User: Which surface of the target, a cytoplasmic protein from Desulfurellales, does this antibody Fv cover?

Target: MKTLFYVLKDPSNTMDYYHLFLNVKDLRKKNYDVKIILEGYATSVVQKMSDKNHPLNAAYEDIKGSIVAVCKGCAIATKSLEAAEAQGLPVIGNLDNHVALEPFIKDGYNIIVF

Starting antibody: VH: EVQLQESGPSLVKPSQTLSLTCSVTGDSSTSNGLSWIRKFPGNKLEYMGYINSDGSTNYHPSLKSRISITRDTSKNQHYLQLSSVTTEDTATYYCANRALIYWGEGTLVTVSA VL: DIVLTQSPATLSVTPGDSVSLSCRASQSIESKLHWYQQKSHESPRLLIKYASDLESGIPSRFSGSGSGTDFTLSINSVETEDFGMYFCQQRKKMPLTFGGGTKLEIK

The predicted pose of the binder on its target:
């Protein structure tokens, strides 16, 4: 019961993110091992949705513990690196400043791309 | 559940290097990295810095020239070194996760001639 | 560095009193302020995250409010187990910083 969400969508897609967060919360409640990787433009989620005025802030905070990687290279490009660090999120750059997927494949995660 | 424990000498002489170990037991701690915090006499807390799960570090600017945070992933241990200590480095030293939810018990280190 | 100034430094109260502790930031930190309790011989314990969000397992007599630069921790009907140190901490910018603390003591 190992699920990895490989998340790429720009955070302006708030309806998509709402559904993502609902499913992450539900799977965690049902004792799935659920992990999230933020890549590309999705790295700016940590900056934008950490604002309490953001409509998805509460949902983001509920699932933040499932985030196992914020891509370092992409976070620099989206100016989200400091926000990720200040929140104590794992900033990962083990593949040329980006996140390697092979360790999760080797560990048997079902990978869902969003 | 995660358990954290600091260990090392309780007395260090001025100009020497303070060296501490944080041992992590229980659930895996490797995904989020580890922080070091100290509490001075007078109850002032200072966030010293962290090591990320990929081994990269971020240090408080005032400590950057003297601090080293490292890890041994095979032993689930993290290390703090602070060089050229003075009596002003006397404090209780804590390790904690990056979110600062799980803290070790703390260890008092006194710097005295 | 963002400086957090806590007041008062010491607050002497009788169990059953309600109290408020102040934390002021040197610049806006939005709502990115946490409150910690530290009793004698214990490690810090997270009470409130993001100015107002009660941490799981923390009694409802604790509450937090504020945003920007001015923040308050309130304890409704202080219990004997509540005496100790209280620290605010900001998570807006690195390095993370703490306030100087407020000691809550029995009168």
């Amino acid at each position: 019961m190992k699920t990895l969400f490989y998340v790429l969508k720009d955070p302006s897609n708030t309806m998509d993110y709402y559904h993502l967060f609902l499913n992450v919360k539900d799977l965690r409640k049902k004792n799935y091992d659920v992990k999230i990787i933020l890549e590309g433009y999705a790295t700016s989620v940590v900056q934008k949705m950490s604002d309490k005025n953001h409509p998805l802030n509460a949902a983001y905070e509920d699932i933040k513990g499932s985030i196992v990687a914020v891509c370092k290279g992409c976070a620099i490009a989206t100016k989200s690196l400091e926000a990720a660090e200040a929140q104590g999120l794992p900033v990962i750059g083990n593949l040329d400043n980006h996140v390697a997927l092979e360790p999760f494949i080797k560990d048997g995660y079902n990978i869902i791309v969003f | 559940e995660v358990q954290l424990q600091e260990s090392g000498p309780s007395l260090v002489k001025p100009s020497q290097t303070l060296s501490l170990t944080c041992s992590v037991t229980g659930d895996s701690s490797t995904s989020n990295g580890l922080s070091w915090i100290r509490k001075f006499p007078g109850n002032k807390l200072e966030y010293m810095g962290y090591i990320n799960s990929d081994g990269s570090t971020n240090y408080h600017p005032s400590l950057k020239s003297r601090i080293s945070i490292t890890r041994d992933t095979s032993k689930n241990q993290h290390y703090l070194q602070l060089s050229s200590v003075t009596t002003e480095d006397t404090a209780t030293y804590y390790c904690a996760n990056r979110a600062l939810i799980y803290w070790g018990e703390g260890t008092l280190v006194t710097v005295s001639a | 560095d963002i400086v957090l100034t806590q007041s008062p430094a010491t607050l002497s109260v009788t169990p059953g009193d309600s109290v408020s502790l102040s934390c002021r930031a040197s610049q806006s930190i939005e709502s990115k302020l946490h409150w910690y309790q530290q009793k004698s011989h214990e490690s810090p314990r997270l009470l409130i995250k993001y100015a107002s969000d009660l941490e799981s397992g923390i009694p409802s007599r604790f509450s937090g409010s504020g945003s920007g630069t001015d923040f308050t921790l309130s304890i409704n009907s202080v219990e004997t187990e509540d005496f100790g140190m209280y620290f605010c901490q900001q998570r807006k910018k690195m390095p993370l910083t703490f306030g100087g603390g407020t000691k809550l003591e029995i009168k």

Expert: It covers a patch of helices and loops. The light chain meets the target's Ser50, Lys52, Glu61 and Lys64, and both chains converge on the stretch from Glu82 to Val91. Numbering runs sequentially along each chain, without an antibody scheme, and residues with no chain label are the target's. Every structure and change in binding here is a prediction, not a measurement.

User: Would heavy-chain Asn58→His + light-chain Asp53→Glu + light-chain Met94→Tyr disrupt binding?

Expert: Yes, predicted binding is badly disrupted, and the model cannot place the antibody reliably. Originally, heavy-chain Asn58 grazes Glu85, light-chain Asp53 forms a salt bridge with Lys52, and light-chain Met94 rests on Glu85 and Ala86 while its backbone hydrogen-bonds to Glu82. A rigid ring may fit worse than flexible methionine, but any of the three could be responsible.

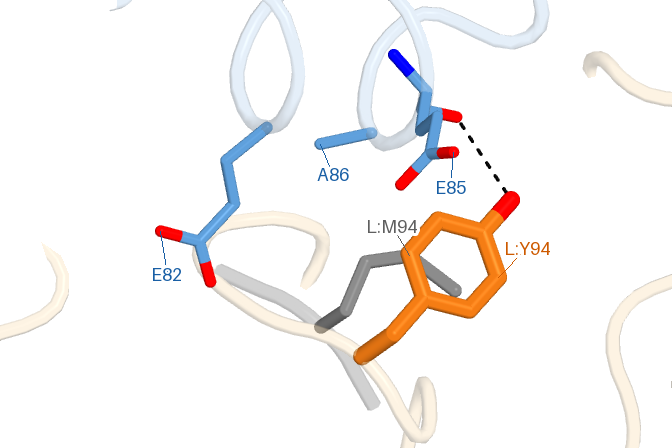
Light-chain Met94→Tyr beside Glu82, Glu85 and Ala86, with the old side chain gray, the new one orange and target residues blue. Only one of the repeated predictions is pictured each time, with dashes for its possible hydrogen bonds; the text goes by what most predictions agree on, which may be fewer bonds.

User: Would swapping the starting design for the heavy-chain Arg98→Gly variant improve our hit?

Expert: No, it is a major predicted setback, with no dependable pose. This CDR-H3 arginine hydrogen-bonds to the Glu85 backbone and lies against Gly88. Glycine removes that reach and loosens the loop, probably costing an anchor.

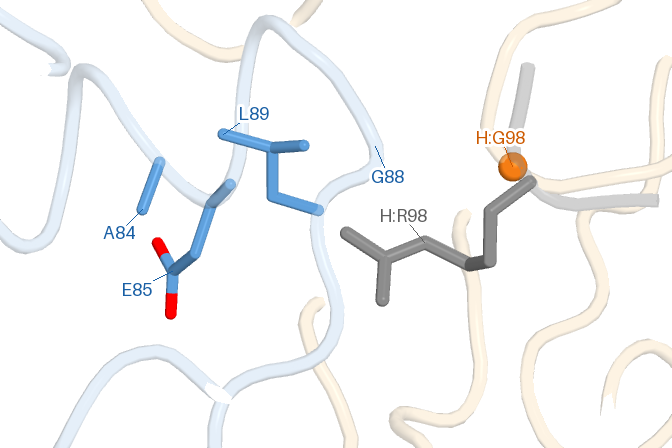
Heavy-chain Arg98→Gly near Glu85 and Gly88.

User: Does light-chain Ser31→Leu + Tyr50→Asp + Arg91→Tyr strengthen the antibody's hold?

Expert: No, predicted binding gets weaker. Light-chain Leu31 touches Lys52 as serine did. Light-chain Tyr50 packed on Glu61 and hydrogen-bonded to Lys52 and Lys64, whereas aspartate puts a negative charge beside Glu61. Light-chain Tyr91 rests on Ala86 and Gln87 but lacks arginine's hydrogen bonds to their backbone. Both the repulsion and the lost bonds plausibly hurt.

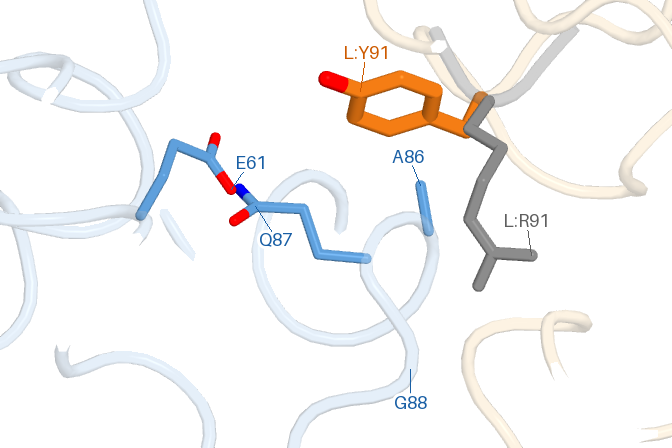
Light-chain Arg91→Tyr near Ala86 and Gln87.

User: What's the verdict on heavy-chain Arg98→Gln + light-chain Lys32→Ser?

Expert: Unfavourable, with much weaker predicted binding and an uncertain pose. Glutamine is shorter than arginine and uncharged, and serine may not reach Ser50, to which light-chain Lys32 hydrogen-bonds. The result fits a need for heavy-chain Arg98, though it doesn't isolate it.

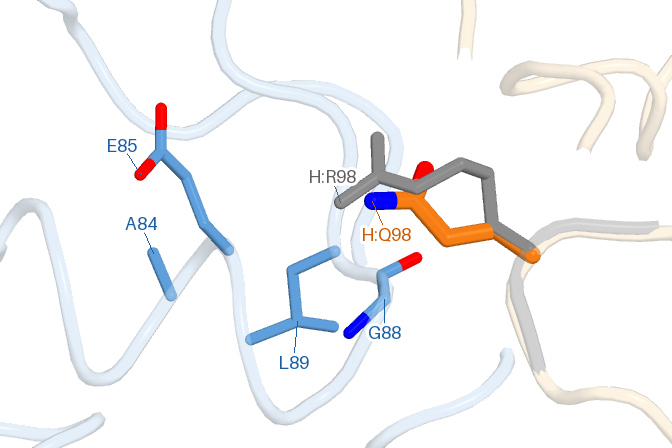
Heavy-chain Arg98→Gln near Glu85 and Gly88, with the variant overlaid on the earlier design's pose.

User: Is light-chain Tyr50→Lys an improvement over the best design so far?

Expert: No, it is a large step backward in the prediction, and no convincing complex forms. Lysine might seem to suit Glu61, but Lys52 and Lys64 are also close. Tyrosine's neutral ring and hydroxyl probably fit these mixed charges better.

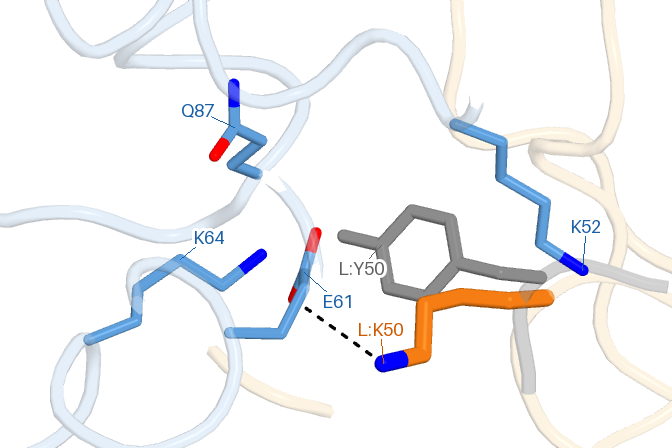
Light-chain Tyr50→Lys among Lys52, Glu61 and Lys64.

User: Would heavy-chain Asn32→Phe + light-chain Ser31→Trp disrupt binding?

Expert: Yes, severely, according to the model, which finds no trustworthy placement. Heavy-chain Asn32 brushes Pro90, and light-chain Ser31 sits against Lys52. Large aromatic rings may crowd either spot.

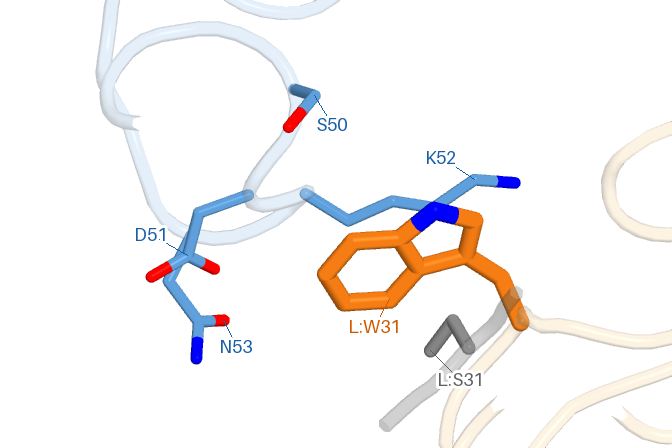
Light-chain Ser31→Trp near Ser50 and Lys52.

User: Would switching to heavy-chain Ser31→Leu + light-chain Asp53→Gln improve our hit?

Expert: No, a large setback is predicted, again without a reliable pose. Heavy-chain Ser31 has no lasting contact, so suspicion falls on light-chain Asp53, whose salt bridge to Lys52 neutral glutamine cannot reproduce. That remains an inference.

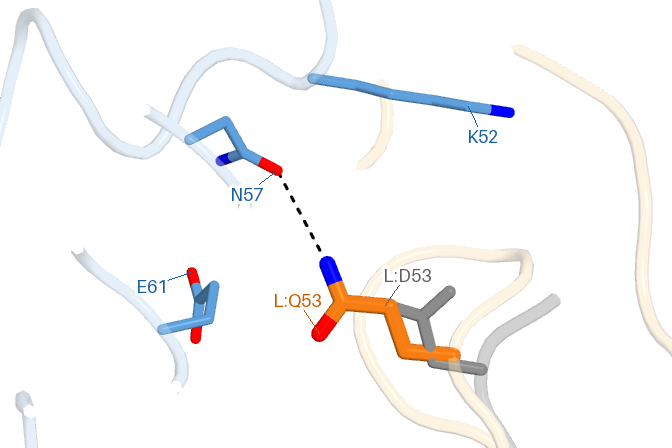
Light-chain Asp53→Gln near Lys52.

User: Does heavy-chain Ser31→Arg + heavy-chain Ser56→Asn + light-chain Arg91→Asn strengthen the hold?

Expert: No, modelled binding weakens and the pose becomes doubtful. Of the two serines, only heavy-chain Ser56 even skims the target, at Lys72. Light-chain Arg91 bonds to the backbone of Ala86 and Gln87 at a helix end, where exposed carbonyls welcome a positive donor. Asparagine may be too short, though the other mutations could contribute.

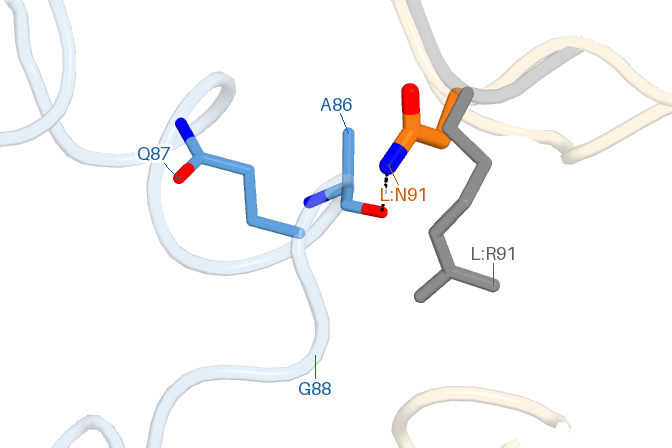
Light-chain Arg91→Asn near Ala86 and Gln87.

User: What's the verdict on heavy-chain Ser53→Tyr + Ala99→Arg + Ile101→Asp?

Expert: Favourable: predicted binding improves, and this becomes the best design so far. In CDR-H2, heavy-chain Ser53 only grazed Ile92, whereas tyrosine packs against Pro90 and Ile92. Heavy-chain Arg99 newly brushes Gly65 and Gln87, while heavy-chain position 101 still makes no stable contact. Heavy-chain Asn32 also settles on Pro90, and light-chain Lys93 on Glu82. Covering nonpolar surface with a ring is an appealing explanation, but the three mutations share the credit.

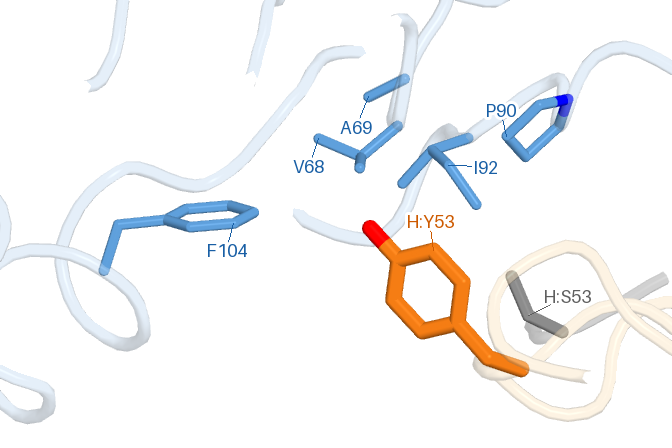
Heavy-chain Ser53→Tyr near Pro90, Ile92 and Phe104.

User: Is adding heavy-chain Asn32→Pro an improvement over that design?

Expert: Yes, a predicted improvement, and it is carried forward. Proline lies against Pro90 as asparagine did, but its neighbours shift. Heavy-chain Asn52 now packs on Pro90 and Ile92, and heavy-chain Tyr53 trades Pro90 for Phe104. Proline may stiffen CDR-H1 and help seat the heavy chain, apparently outweighing the lost hydrogen bonds from light-chain Lys32 to Ser50 and light-chain Met94 to Glu82.

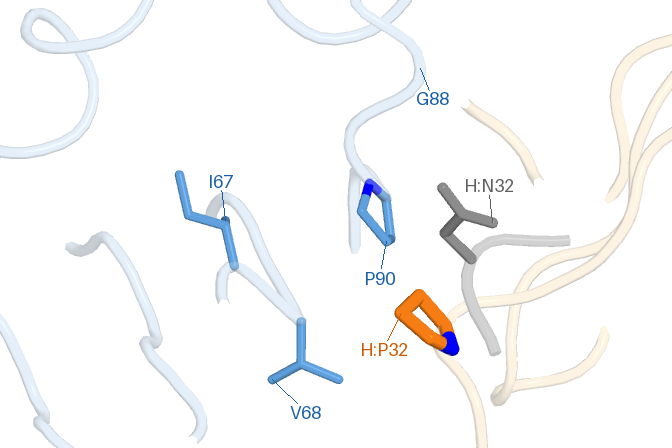
Heavy-chain Asn32→Pro near Val68 and Pro90.

User: Would heavy-chain Gly33→Arg disrupt binding?

Expert: Yes, predicted binding falls sharply and no pose is dependable. The glycine has no steady contact, so lost contacts don't explain this. There may be no room for arginine, or the loop may need glycine's backbone freedom.

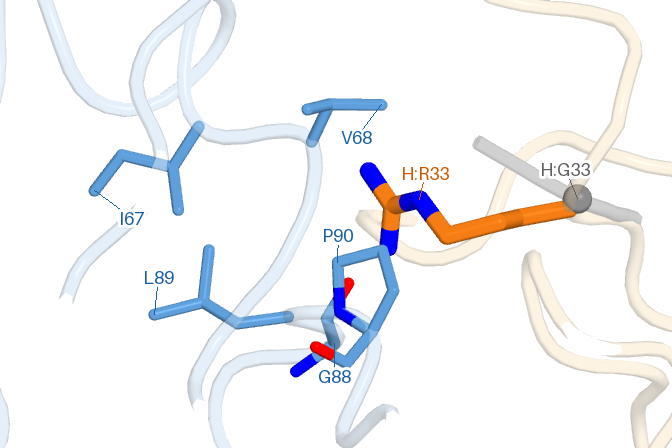
Heavy-chain Gly33→Arg near Val68, Gly88 and Pro90, with the variant overlaid on the earlier design's pose.

User: Would swapping the best design so far for heavy-chain Tyr53→Lys + light-chain Tyr50→Arg improve our hit?

Expert: No, the model shows a major setback. Light-chain Arg50 gains a salt bridge to Glu61 and a hydrogen bond to Asn57 but loses the bond to Lys64, and light-chain Lys32 regains Ser50. Heavy-chain Lys53, however, leaves the patch of Val68, Ile92 and Phe104 that tyrosine covered. Heavy-chain Asn52 and Asp54 lose packing too, so the new polar contacts seem poor compensation.

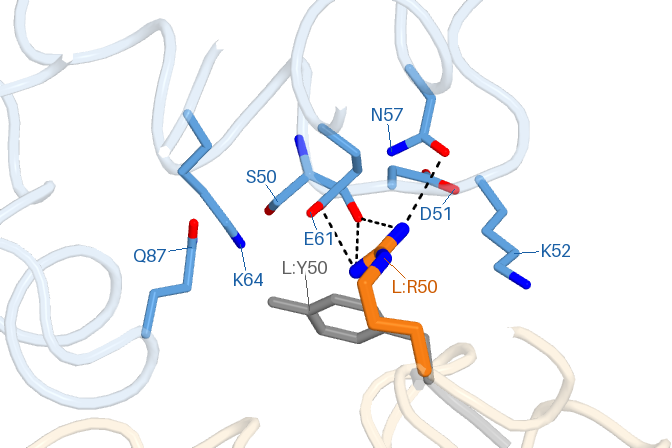
Light-chain Tyr50→Arg near Lys52, Asn57, Glu61 and Lys64.

User: Does heavy-chain Tyr53→Lys + light-chain Leu96→Ile strengthen the hold?

Expert: No, predicted binding gets much weaker. The lysine again fails to engage, and its neighbours lose the same packing. Light-chain Ile96 only skims Ala86, where leucine packed, although hydrogen bonds to Ser50 and Glu82 return. The shared lysine is the likelier cause, since a charged tip suits a hydrophobic patch poorly.

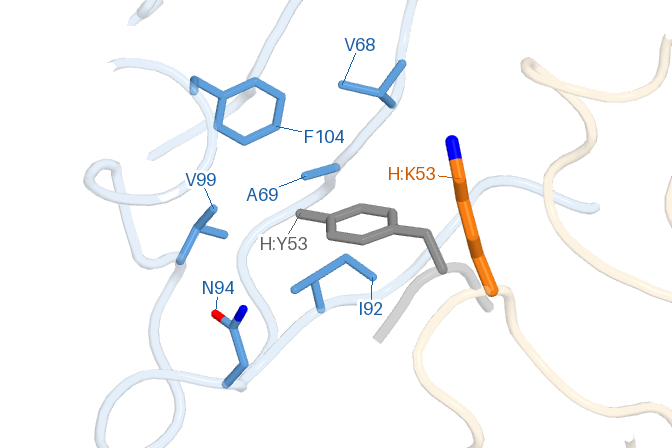
Heavy-chain Tyr53→Lys near Val68, Ile92 and Phe104.

User: What's the verdict on light-chain Lys93→Arg?

Expert: Neutral. Predicted binding is about unchanged, and the mutation is not kept. Lysine lightly touches Glu82 and Ala86, while arginine packs on Glu82 without a salt bridge. Either long, positive side chain seems acceptable.

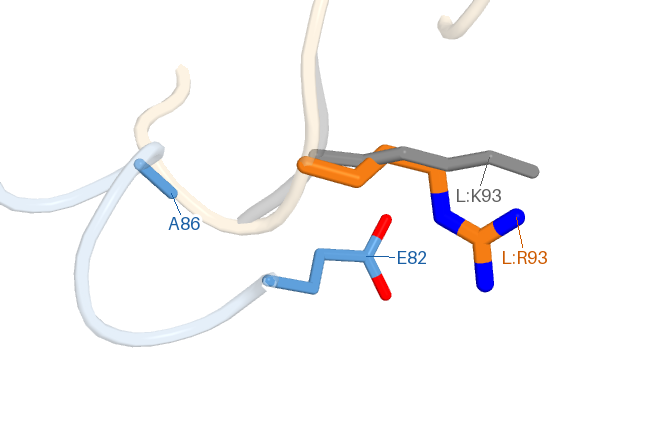
Light-chain Lys93→Arg near Glu82 and Ala86.

User: Is heavy-chain Ser56→Ala + Asn58→Tyr an improvement over the best design so far?

Expert: Yes, it is predicted to bind better, and both mutations stay. The old residues grazed Val91 and Glu85 respectively, and neither replacement holds a steady contact. Heavy-chain Arg98 does gain a salt bridge with Glu85, so the benefit may be indirect, but the contacts don't reveal how it arises.

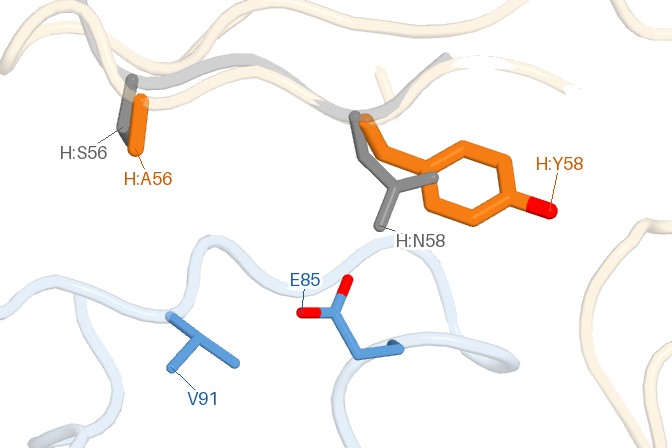
Heavy-chain Ser56→Ala and Asn58→Tyr near Glu85 and Val91.

User: Would heavy-chain Tyr53→Asn disrupt binding?

Expert: Yes, predicted binding drops steeply. Small, polar asparagine loses tyrosine's contact with Ile92 and Phe104. Heavy-chain Asn52 slips off Pro90 and Ile92, and heavy-chain Pro32 moves from Val68 to Pro90. Regained hydrogen bonds to Ser50 and the Glu85 backbone don't make up for it. This single mutation isolates the tyrosine's importance, probably as hydrophobic packing that seats the loop.

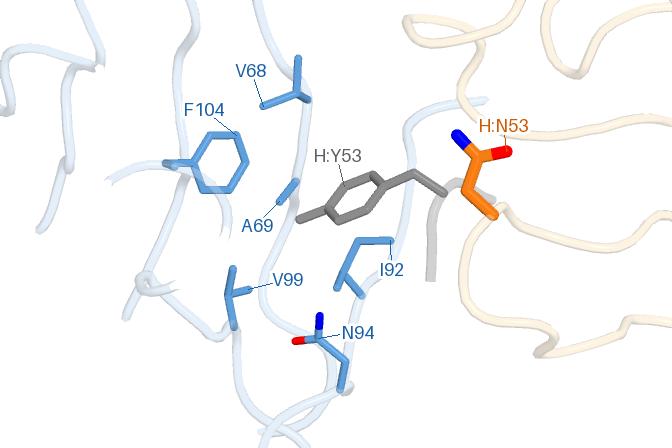
Heavy-chain Tyr53→Asn near Ile92 and Phe104.

User: Which design comes out best, and what does this target want?

Expert: The best design carries heavy-chain Asn32→Pro + Ser53→Tyr + Ser56→Ala + Asn58→Tyr + Ala99→Arg + Ile101→Asp, with the original light chain. It is predicted to bind far better than the start, with a confidently modelled interface.

Final antibody: VH: EVQLQESGPSLVKPSQTLSLTCSVTGDSSTSPGLSWIRKFPGNKLEYMGYINYDGATYYHPSLKSRISITRDTSKNQHYLQLSSVTTEDTATYYCANRRLDYWGEGTLVTVSA VL: DIVLTQSPATLSVTPGDSVSLSCRASQSIESKLHWYQQKSHESPRLLIKYASDLESGIPSRFSGSGSGTDFTLSINSVETEDFGMYFCQQRKKMPLTFGGGTKLEIK

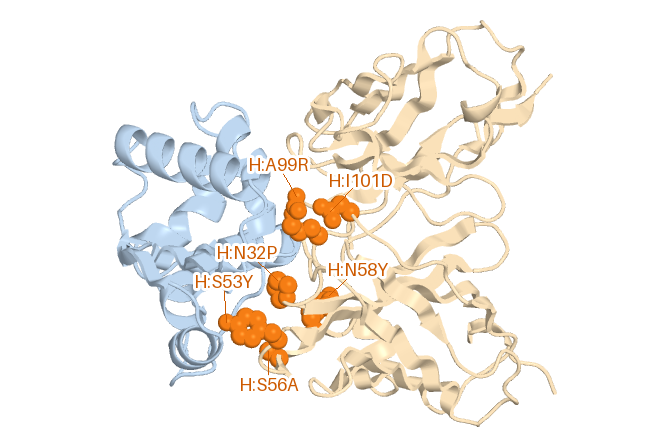
The whole final complex, with the target pale blue, the antibody pale orange and side chains that differ from the start as orange spheres.

The predictions favour an aromatic ring at heavy-chain 53 against Ile92 and Phe104, supported by heavy-chain Pro32 on Val68 and heavy-chain Asn52 and Asp54 around Ile92. At the helix end, they favour long, positive donors: heavy-chain Arg98 paired with Glu85, and light-chain Arg91 reaching the backbone of Ala86 and Gln87. Heavy-chain Tyr50 also hydrogen-bonds to Glu85, and heavy-chain Arg99 lies against Lys64 and Gly88. Across the charged patch, they favour neutral light-chain Tyr50 by Glu61 and Lys64, and negative light-chain Asp53 facing Lys52. The cases for light-chain Arg91 and Asp53 rest only on combined mutations.

They disfavour small polar or charged residues at heavy-chain 53, shortening heavy-chain Arg98, arginine in place of heavy-chain Gly33, and a charge at light-chain 50. In these models, extra polar contacts elsewhere do not repay the loss of packing around Ile92.